The target is holo-[acyl-carrier-protein] synthase from Facklamia, the enzyme that attaches phosphopantetheine to acyl carrier protein. Its site spans helices, a short piece of strand and adjoining loops, mixing hydrophobic side chains with lysines and arginines.

Target sequence: MEIGIDIVEIDRIAKALDRHKAFPNKILSDQELRVFDKYPFQRQLIYLAGRFSAKEAYAKAIGKGIGRLRFTDLTILNDPMGRPKLVEGPIVEAVKISISHSHAYATAMVVIDCEQEIIDQAYLKFINQS

Starting nanobody: DVQLVESGGGLVQPGGSLRLSCAASGRDVSDAPMGWFRQAPGKEREFVVAIGILDDTKDAVSLEGRFTISRDNAKNTVYLQINSLRPEDTAVYYCASSDGSFLIAGNLEESMDYWGQGTLVTVSS

Numbering is sequential along each chain, with no antibody scheme. Structures and the effects of swaps are all inferred from predictions, not measured. Each step modifies the incumbent, the best binder so far.

The first step swaps Ile53 to Met in CDR2 and Phe102 to His in CDR3. Ile53 rests on target Phe52 and Phe71, while Phe102 lies among target Lys55, Glu56, Ala59 and residues 69–71. The variant's predicted affinity comes out far behind the incumbent's. Met53 moves toward target Phe23 and Lys26, and His102 keeps only Glu56 and Phe71. A polar ring may fill this pocket poorly, though either swap could be responsible.

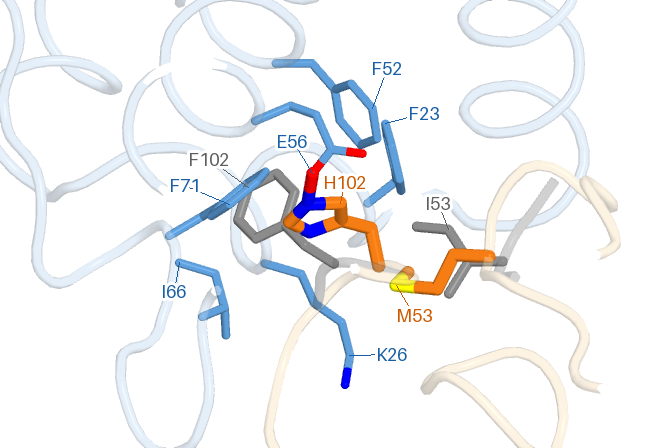
Phe102 to His and Ile53 to Met, with the old binder laid onto the new pose, showing old side chains in gray, new in orange, and target Phe23, Lys26, Phe52, Glu56 and Phe71 in blue. These views use one predicted model apiece and draw its polar contacts as dashes; only those that persist from model to model count as bonds in the text.

Next come Asp55 to Tyr and Gly100 to Gln. Asp55 forms a salt bridge with target Arg19, and Gly100 grazes the target's 67–70 loop. This binder likely ranks below the incumbent. Tyr55 lies against target Arg19 and His20, and Gln100 against Arg68, which apparently does not repay losing the bridge and binder Leu54's backbone hydrogen bond to target Arg12.

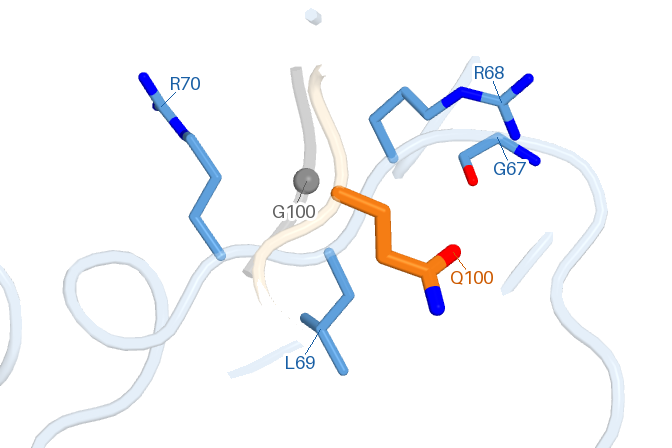
Gly100 to Gln beside target Gly67, Arg68, Leu69 and Arg70.

Ser30 to Arg, in CDR1, comes with Ile53 to Phe. The serine hydrogen-bonds to target His20, and the isoleucine touches Phe52 and Phe71. The prediction suggests better binding, and both swaps are carried forward. Arg30 bonds to the backbone of target Arg19, while Phe53 reaches Phe23, Lys26, Ile27 and Phe71. The larger ring plausibly suits this aromatic patch, but its contribution is not isolated.

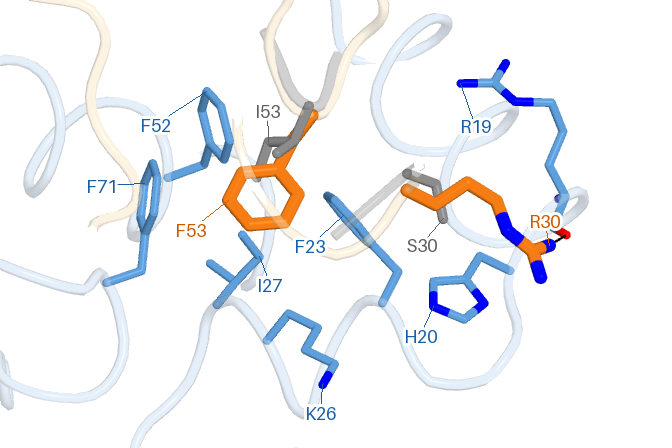
Ile53 to Phe and Ser30 to Arg near target Arg19, His20, Phe23, Ile27 and Phe71.

The fourth step swaps Phe102 to Val, in the pocket around target Ala59 and Leu69, and Ser111 to Arg, against target Gly67. The result is a large loss of predicted affinity. The pose shifts: Arg111 still meets Gly67, but Val102 only brushes target residues 69–71, and binder Ile104 leaves target Ala59 and Ile66. Valine is probably too short for the pocket.

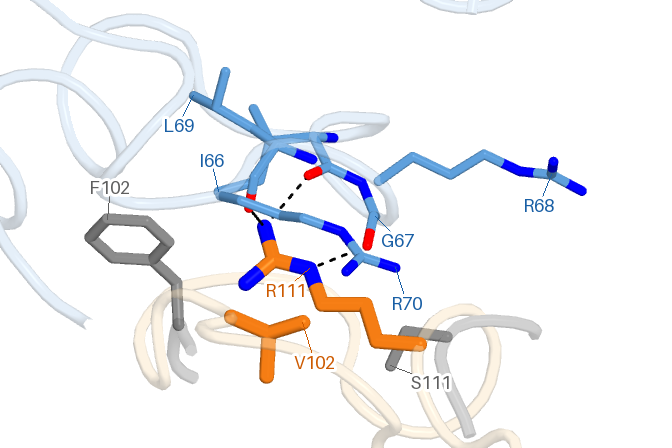
Phe102 to Val and Ser111 to Arg by target residues 66–70, with the old binder laid onto the new pose.

Then CDR3 takes Gly100 to Asn, Phe102 to Leu, Ile104 to Ala and Leu108 to Asn. Gly100 shares a backbone bond with target Gly67, Phe102 occupies its pocket, Ile104 touches target Ala59, Lys60, Gly63 and Ile66, and Leu108 has no lasting partner. The modelled complex appears more stable, making this the incumbent. Asn100 hydrogen-bonds to target Lys26, Phe71 and Thr72. Leu102 keeps most of the pocket and adds a backbone bond to target Leu69, Ala104's backbone bonds to Glu56, and Asn108 bonds to the backbone of Ile66. Together the swaps seem to add polar anchoring while preserving the central packing.

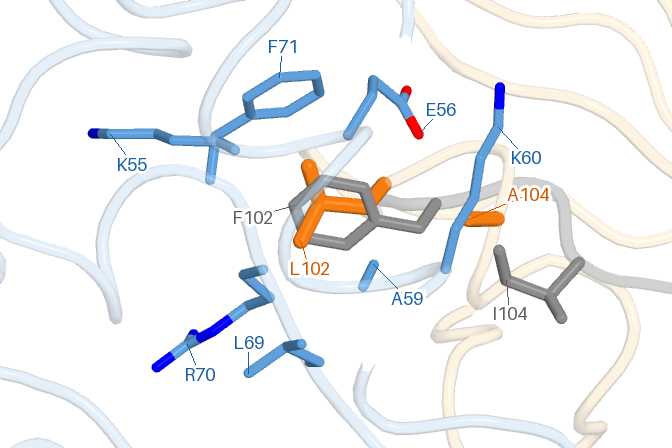
Phe102 to Leu and Ile104 to Ala among target Lys55, Glu56, Ala59, Lys60, Leu69 and Phe71.

Arg30 to Ser and Asp56 to Tyr each replace a residue near a like charge, target Arg19 and target Glu56 respectively. Computed affinity comes out ahead of the incumbent's, and both are kept. Ser30 regains its bond to target His20, and binder Asp31 bridges to target Lys26. Tyr56 lies on target Val8 and Arg12 and hydrogen-bonds to the backbone of Glu9. Reduced repulsion and this hold on the strand may both help.

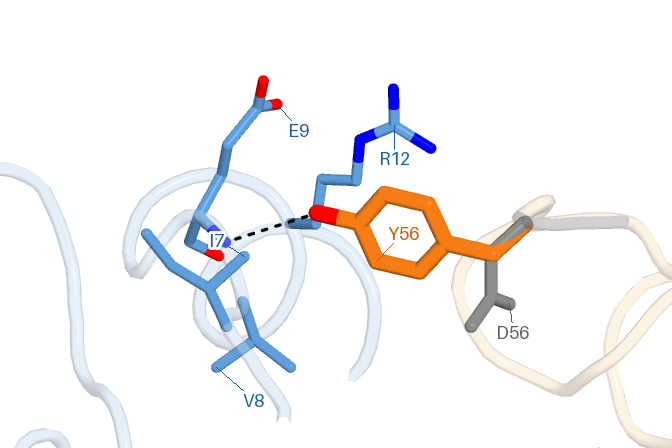
Asp56 to Tyr beside target Ile7, Val8, Glu9 and Arg12.

The seventh step pairs Ser30 to Arg with Ala105 to Gly. Ser30 contacts target Arg19 and His20, and Ala105 touches Ile66. The binder is expected to rank below the incumbent. Arg30 again sits near the positive charge of target Arg19, binder Asp31 loses its bridge, and Gly105 scarcely reaches Ile66. Either swap could cost binding, so the earlier gain with Arg30 may have owed more to Phe53.

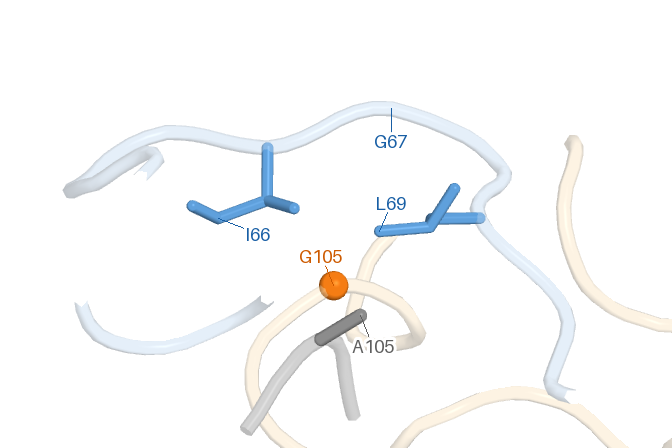
Ala105 to Gly near target Ile66, Gly67 and Leu69.

Asp99 to Glu and Ser101 to Thr follow. Asp99 bridges to target Arg70, while Ser101 skims target residues 69–71. The prediction suggests roughly unchanged binding, and the incumbent stays. Glu99 gives up the bridge and Thr101 remains peripheral. Binder Asn108 and Ser111 also lose hydrogen bonds, so the contacts do not readily explain the tie.

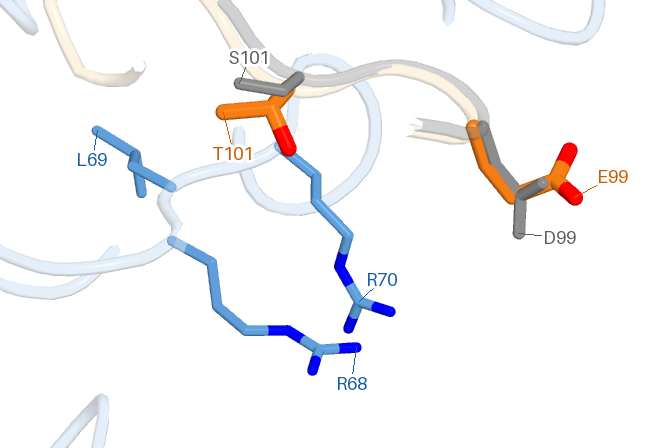
Ser101 to Thr and Asp99 to Glu beside target Arg68, Leu69 and Arg70.

The ninth step combines Asp28 to Ser, Asp31 to Glu, Asn100 to Asp and Leu103 to Gly. Both aspartates touch target His20, and Asp31 also holds Lys26. Asn100 links target Lys26, Phe71 and Thr72, and Leu103's backbone bonds to Glu56. Predicted affinity falls steeply. The binder cannot be placed reliably, so there are no new contacts to interpret. Losing the amide donor at 100 or loosening CDR3 with glycine are only possibilities.

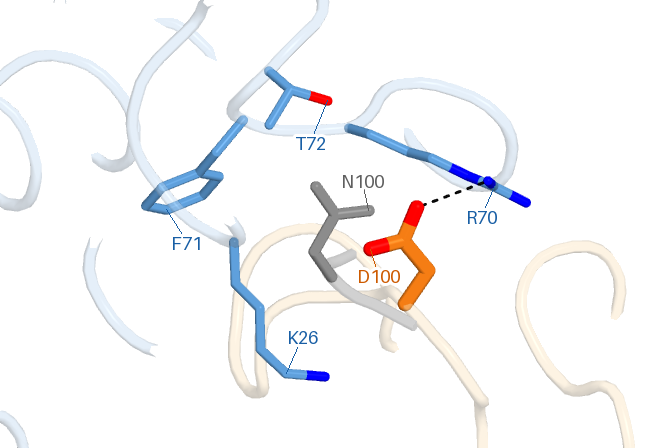
Asn100 to Asp with target Lys26, Arg70, Phe71 and Thr72.

Next are Tyr56 to Glu, Asn100 to Ser, Leu103 to Phe and Asp113 to Asn. Tyr56 holds the target strand, Asn100 and Leu103 make the bonds just described, and Asp113 bridges to target Arg68 and Arg70. The modelled complex appears far less stable than the incumbent's. In a shifted pose, binder Glu56 approaches the target's own Glu56, Ser100 and Asn113 settle on target Gly67, and Phe103 retains the backbone bond. Repulsion and lost anchors probably combine.

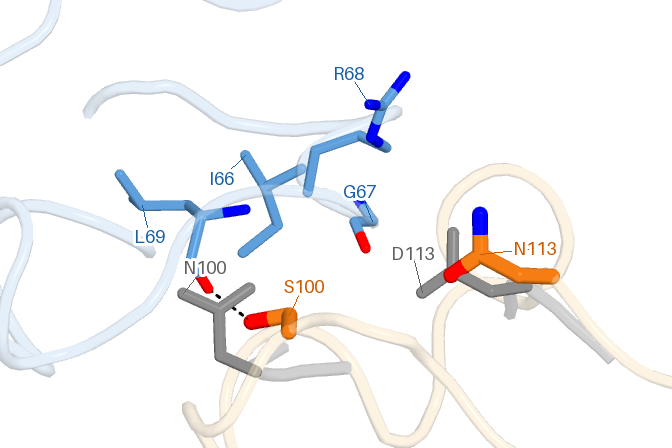
Asn100 to Ser and Asp113 to Asn by target residues 66–69, with the old binder laid onto the new pose.

Another step swaps Ser30 to Asn, Asp31 to Glu, Phe53 to Ala and Asp113 to Asn. The CDR1 pair engages target Arg19, His20 and Lys26, Phe53 covers the aromatic patch, and Asp113 pairs with the loop arginines. Predicted affinity comes out far behind. The binder docks differently, with positions 30, 31 and 53 disengaged and Asn113 just grazing target Gly65. Removing the ring is a plausible cause, though not separable from the rest.

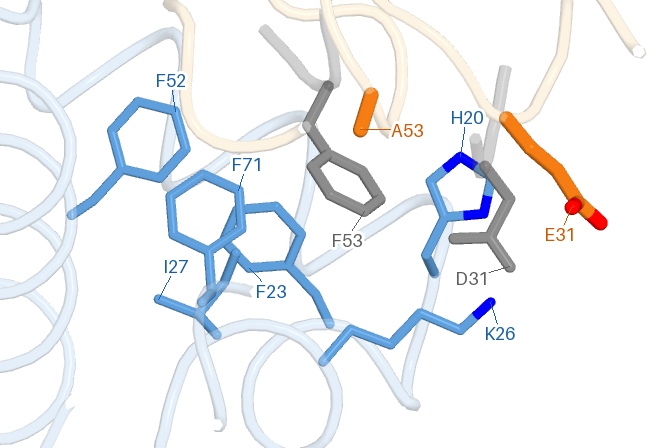
Phe53 to Ala and Asp31 to Glu with target His20, Phe23, Lys26, Phe52 and Phe71.

Leu103 to Phe comes with Gly106 to Ile. Leu103 meets target Glu56 through its backbone, and Gly106 makes no persistent contact. This binder likely ranks alongside the incumbent, which is retained. Phe103 makes the same bond and Ile106 finds no partner, suggesting that neither side chain does much at the interface.

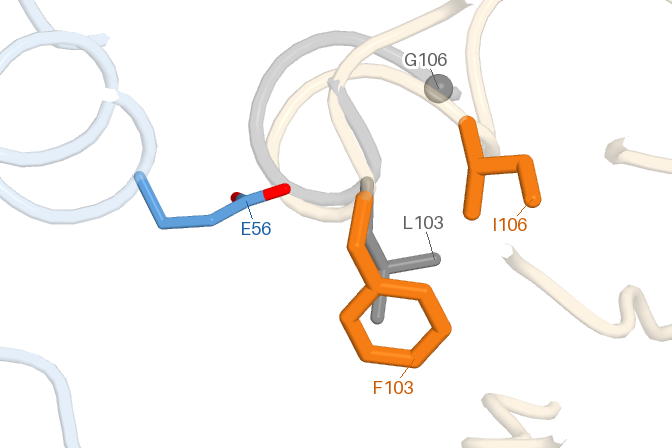
Leu103 to Phe and Gly106 to Ile with target Glu56.

The thirteenth step swaps Ser30 to Asp, beside target Arg19 and His20, and Leu54 to Thr, against target Val8, Arg12, Ile13 and Phe52. The prediction suggests poorer binding. Asp30 gains a salt bridge to target Arg19, but Thr54 loses Val8 and Ile13, and binder Tyr56 comes off the strand. The smaller, more polar threonine probably costs more than the bridge returns.

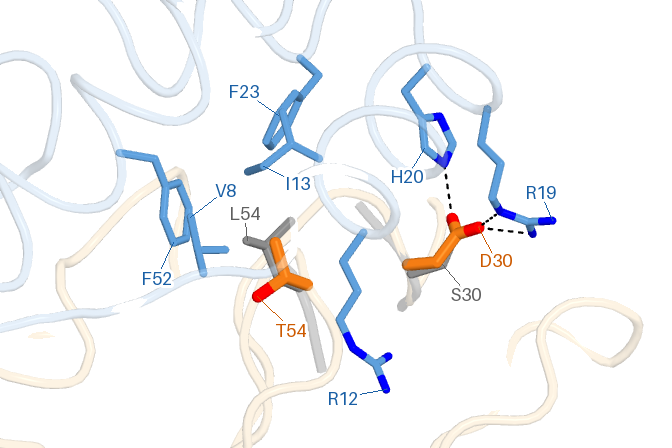
Leu54 to Thr and Ser30 to Asp among target Val8, Arg12, Ile13, Arg19, His20 and Phe52.

Then come Tyr56 to Phe and Leu103 to Met. Tyr56 contacts target Val8, Glu9 and Arg12, and Leu103 bonds to target Glu56. The variant shows a large loss of predicted affinity. Met103 preserves the backbone bond, whereas Phe56 merely brushes Arg12. Since position 103 tolerated phenylalanine, the likelier cause is the missing tyrosine hydroxyl, which seems to pin the ring to the strand.

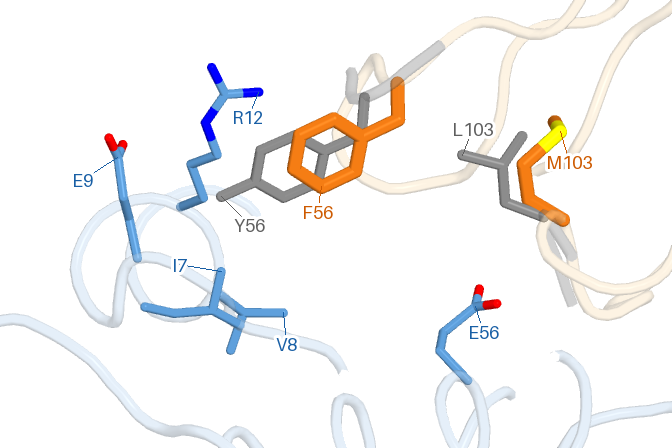
Tyr56 to Phe and Leu103 to Met with target Val8, Glu9, Arg12 and Glu56.

Asp55 to Glu is paired with Asn100 to Val. Asp55 now only skims target Arg12, while Asn100 contacts Lys26, Arg70, Phe71 and Thr72. The modelled complex appears much less stable. Glu55 stays marginal, Val100 keeps only target Arg70, and CDR1 loses contacts with His20 and Lys26. Valine's side chain cannot hydrogen-bond, which probably undoes the network.

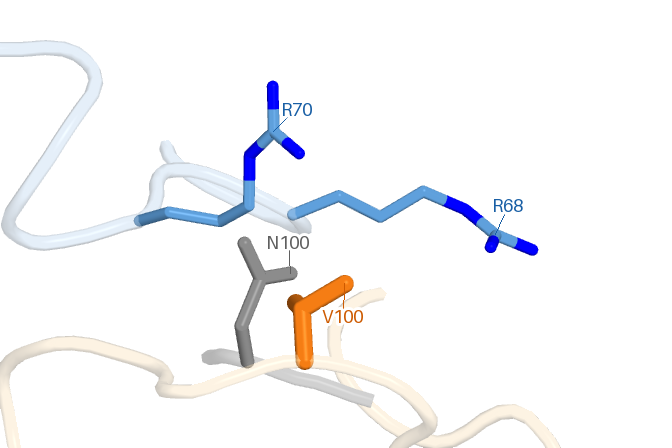
Asn100 to Val near target Arg68 and Arg70, with the old binder laid onto the new pose.

The best design overall is the one from the sixth step, carrying Phe53, Tyr56, Asn100, Leu102, Ala104 and Asn108. It is predicted to bind far better than the start, with a confidently modelled interface.

Final sequence: DVQLVESGGGLVQPGGSLRLSCAASGRDVSDAPMGWFRQAPGKEREFVVAIGFLDYTKDAVSLEGRFTISRDNAKNTVYLQINSLRPEDTAVYYCASSDNSLLAAGNNEESMDYWGQGTLVTVSS

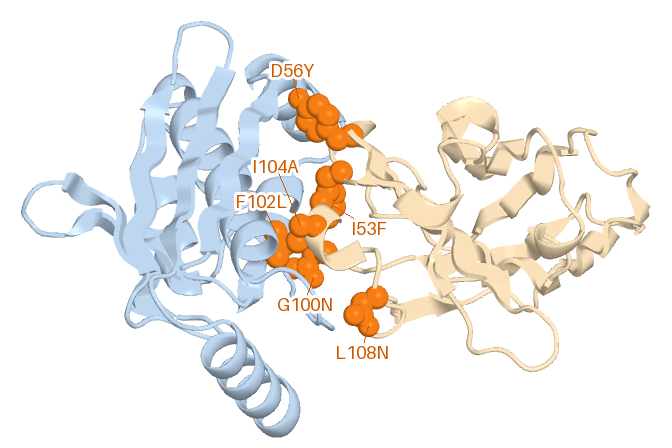
The final complex, with the target pale blue, the binder pale orange and side chains that differ from the start as orange spheres.

Although the swaps always came in groups, the predictions favor a recognizable binder. In CDR2 they favor an aromatic ring at 53 for the target's phenylalanine patch, a leucine-sized hydrophobe at 54, and tyrosine at 56 to bond to the strand. In CDR3 they favor asparagine at 100 and a substantial hydrophobe at 102, best as leucine alongside Ala104 and Asn108. Acidic binder residues at 31 and 113 complement target Lys26 and the loop arginines, while 99, 101, 103 and 106 seem to allow some variation. The predictions argue against shrinking 53 or 54, putting a short or polar residue at 102, replacing Tyr56 or Asn100 even conservatively, and placing like charges beside target Arg19 or Glu56.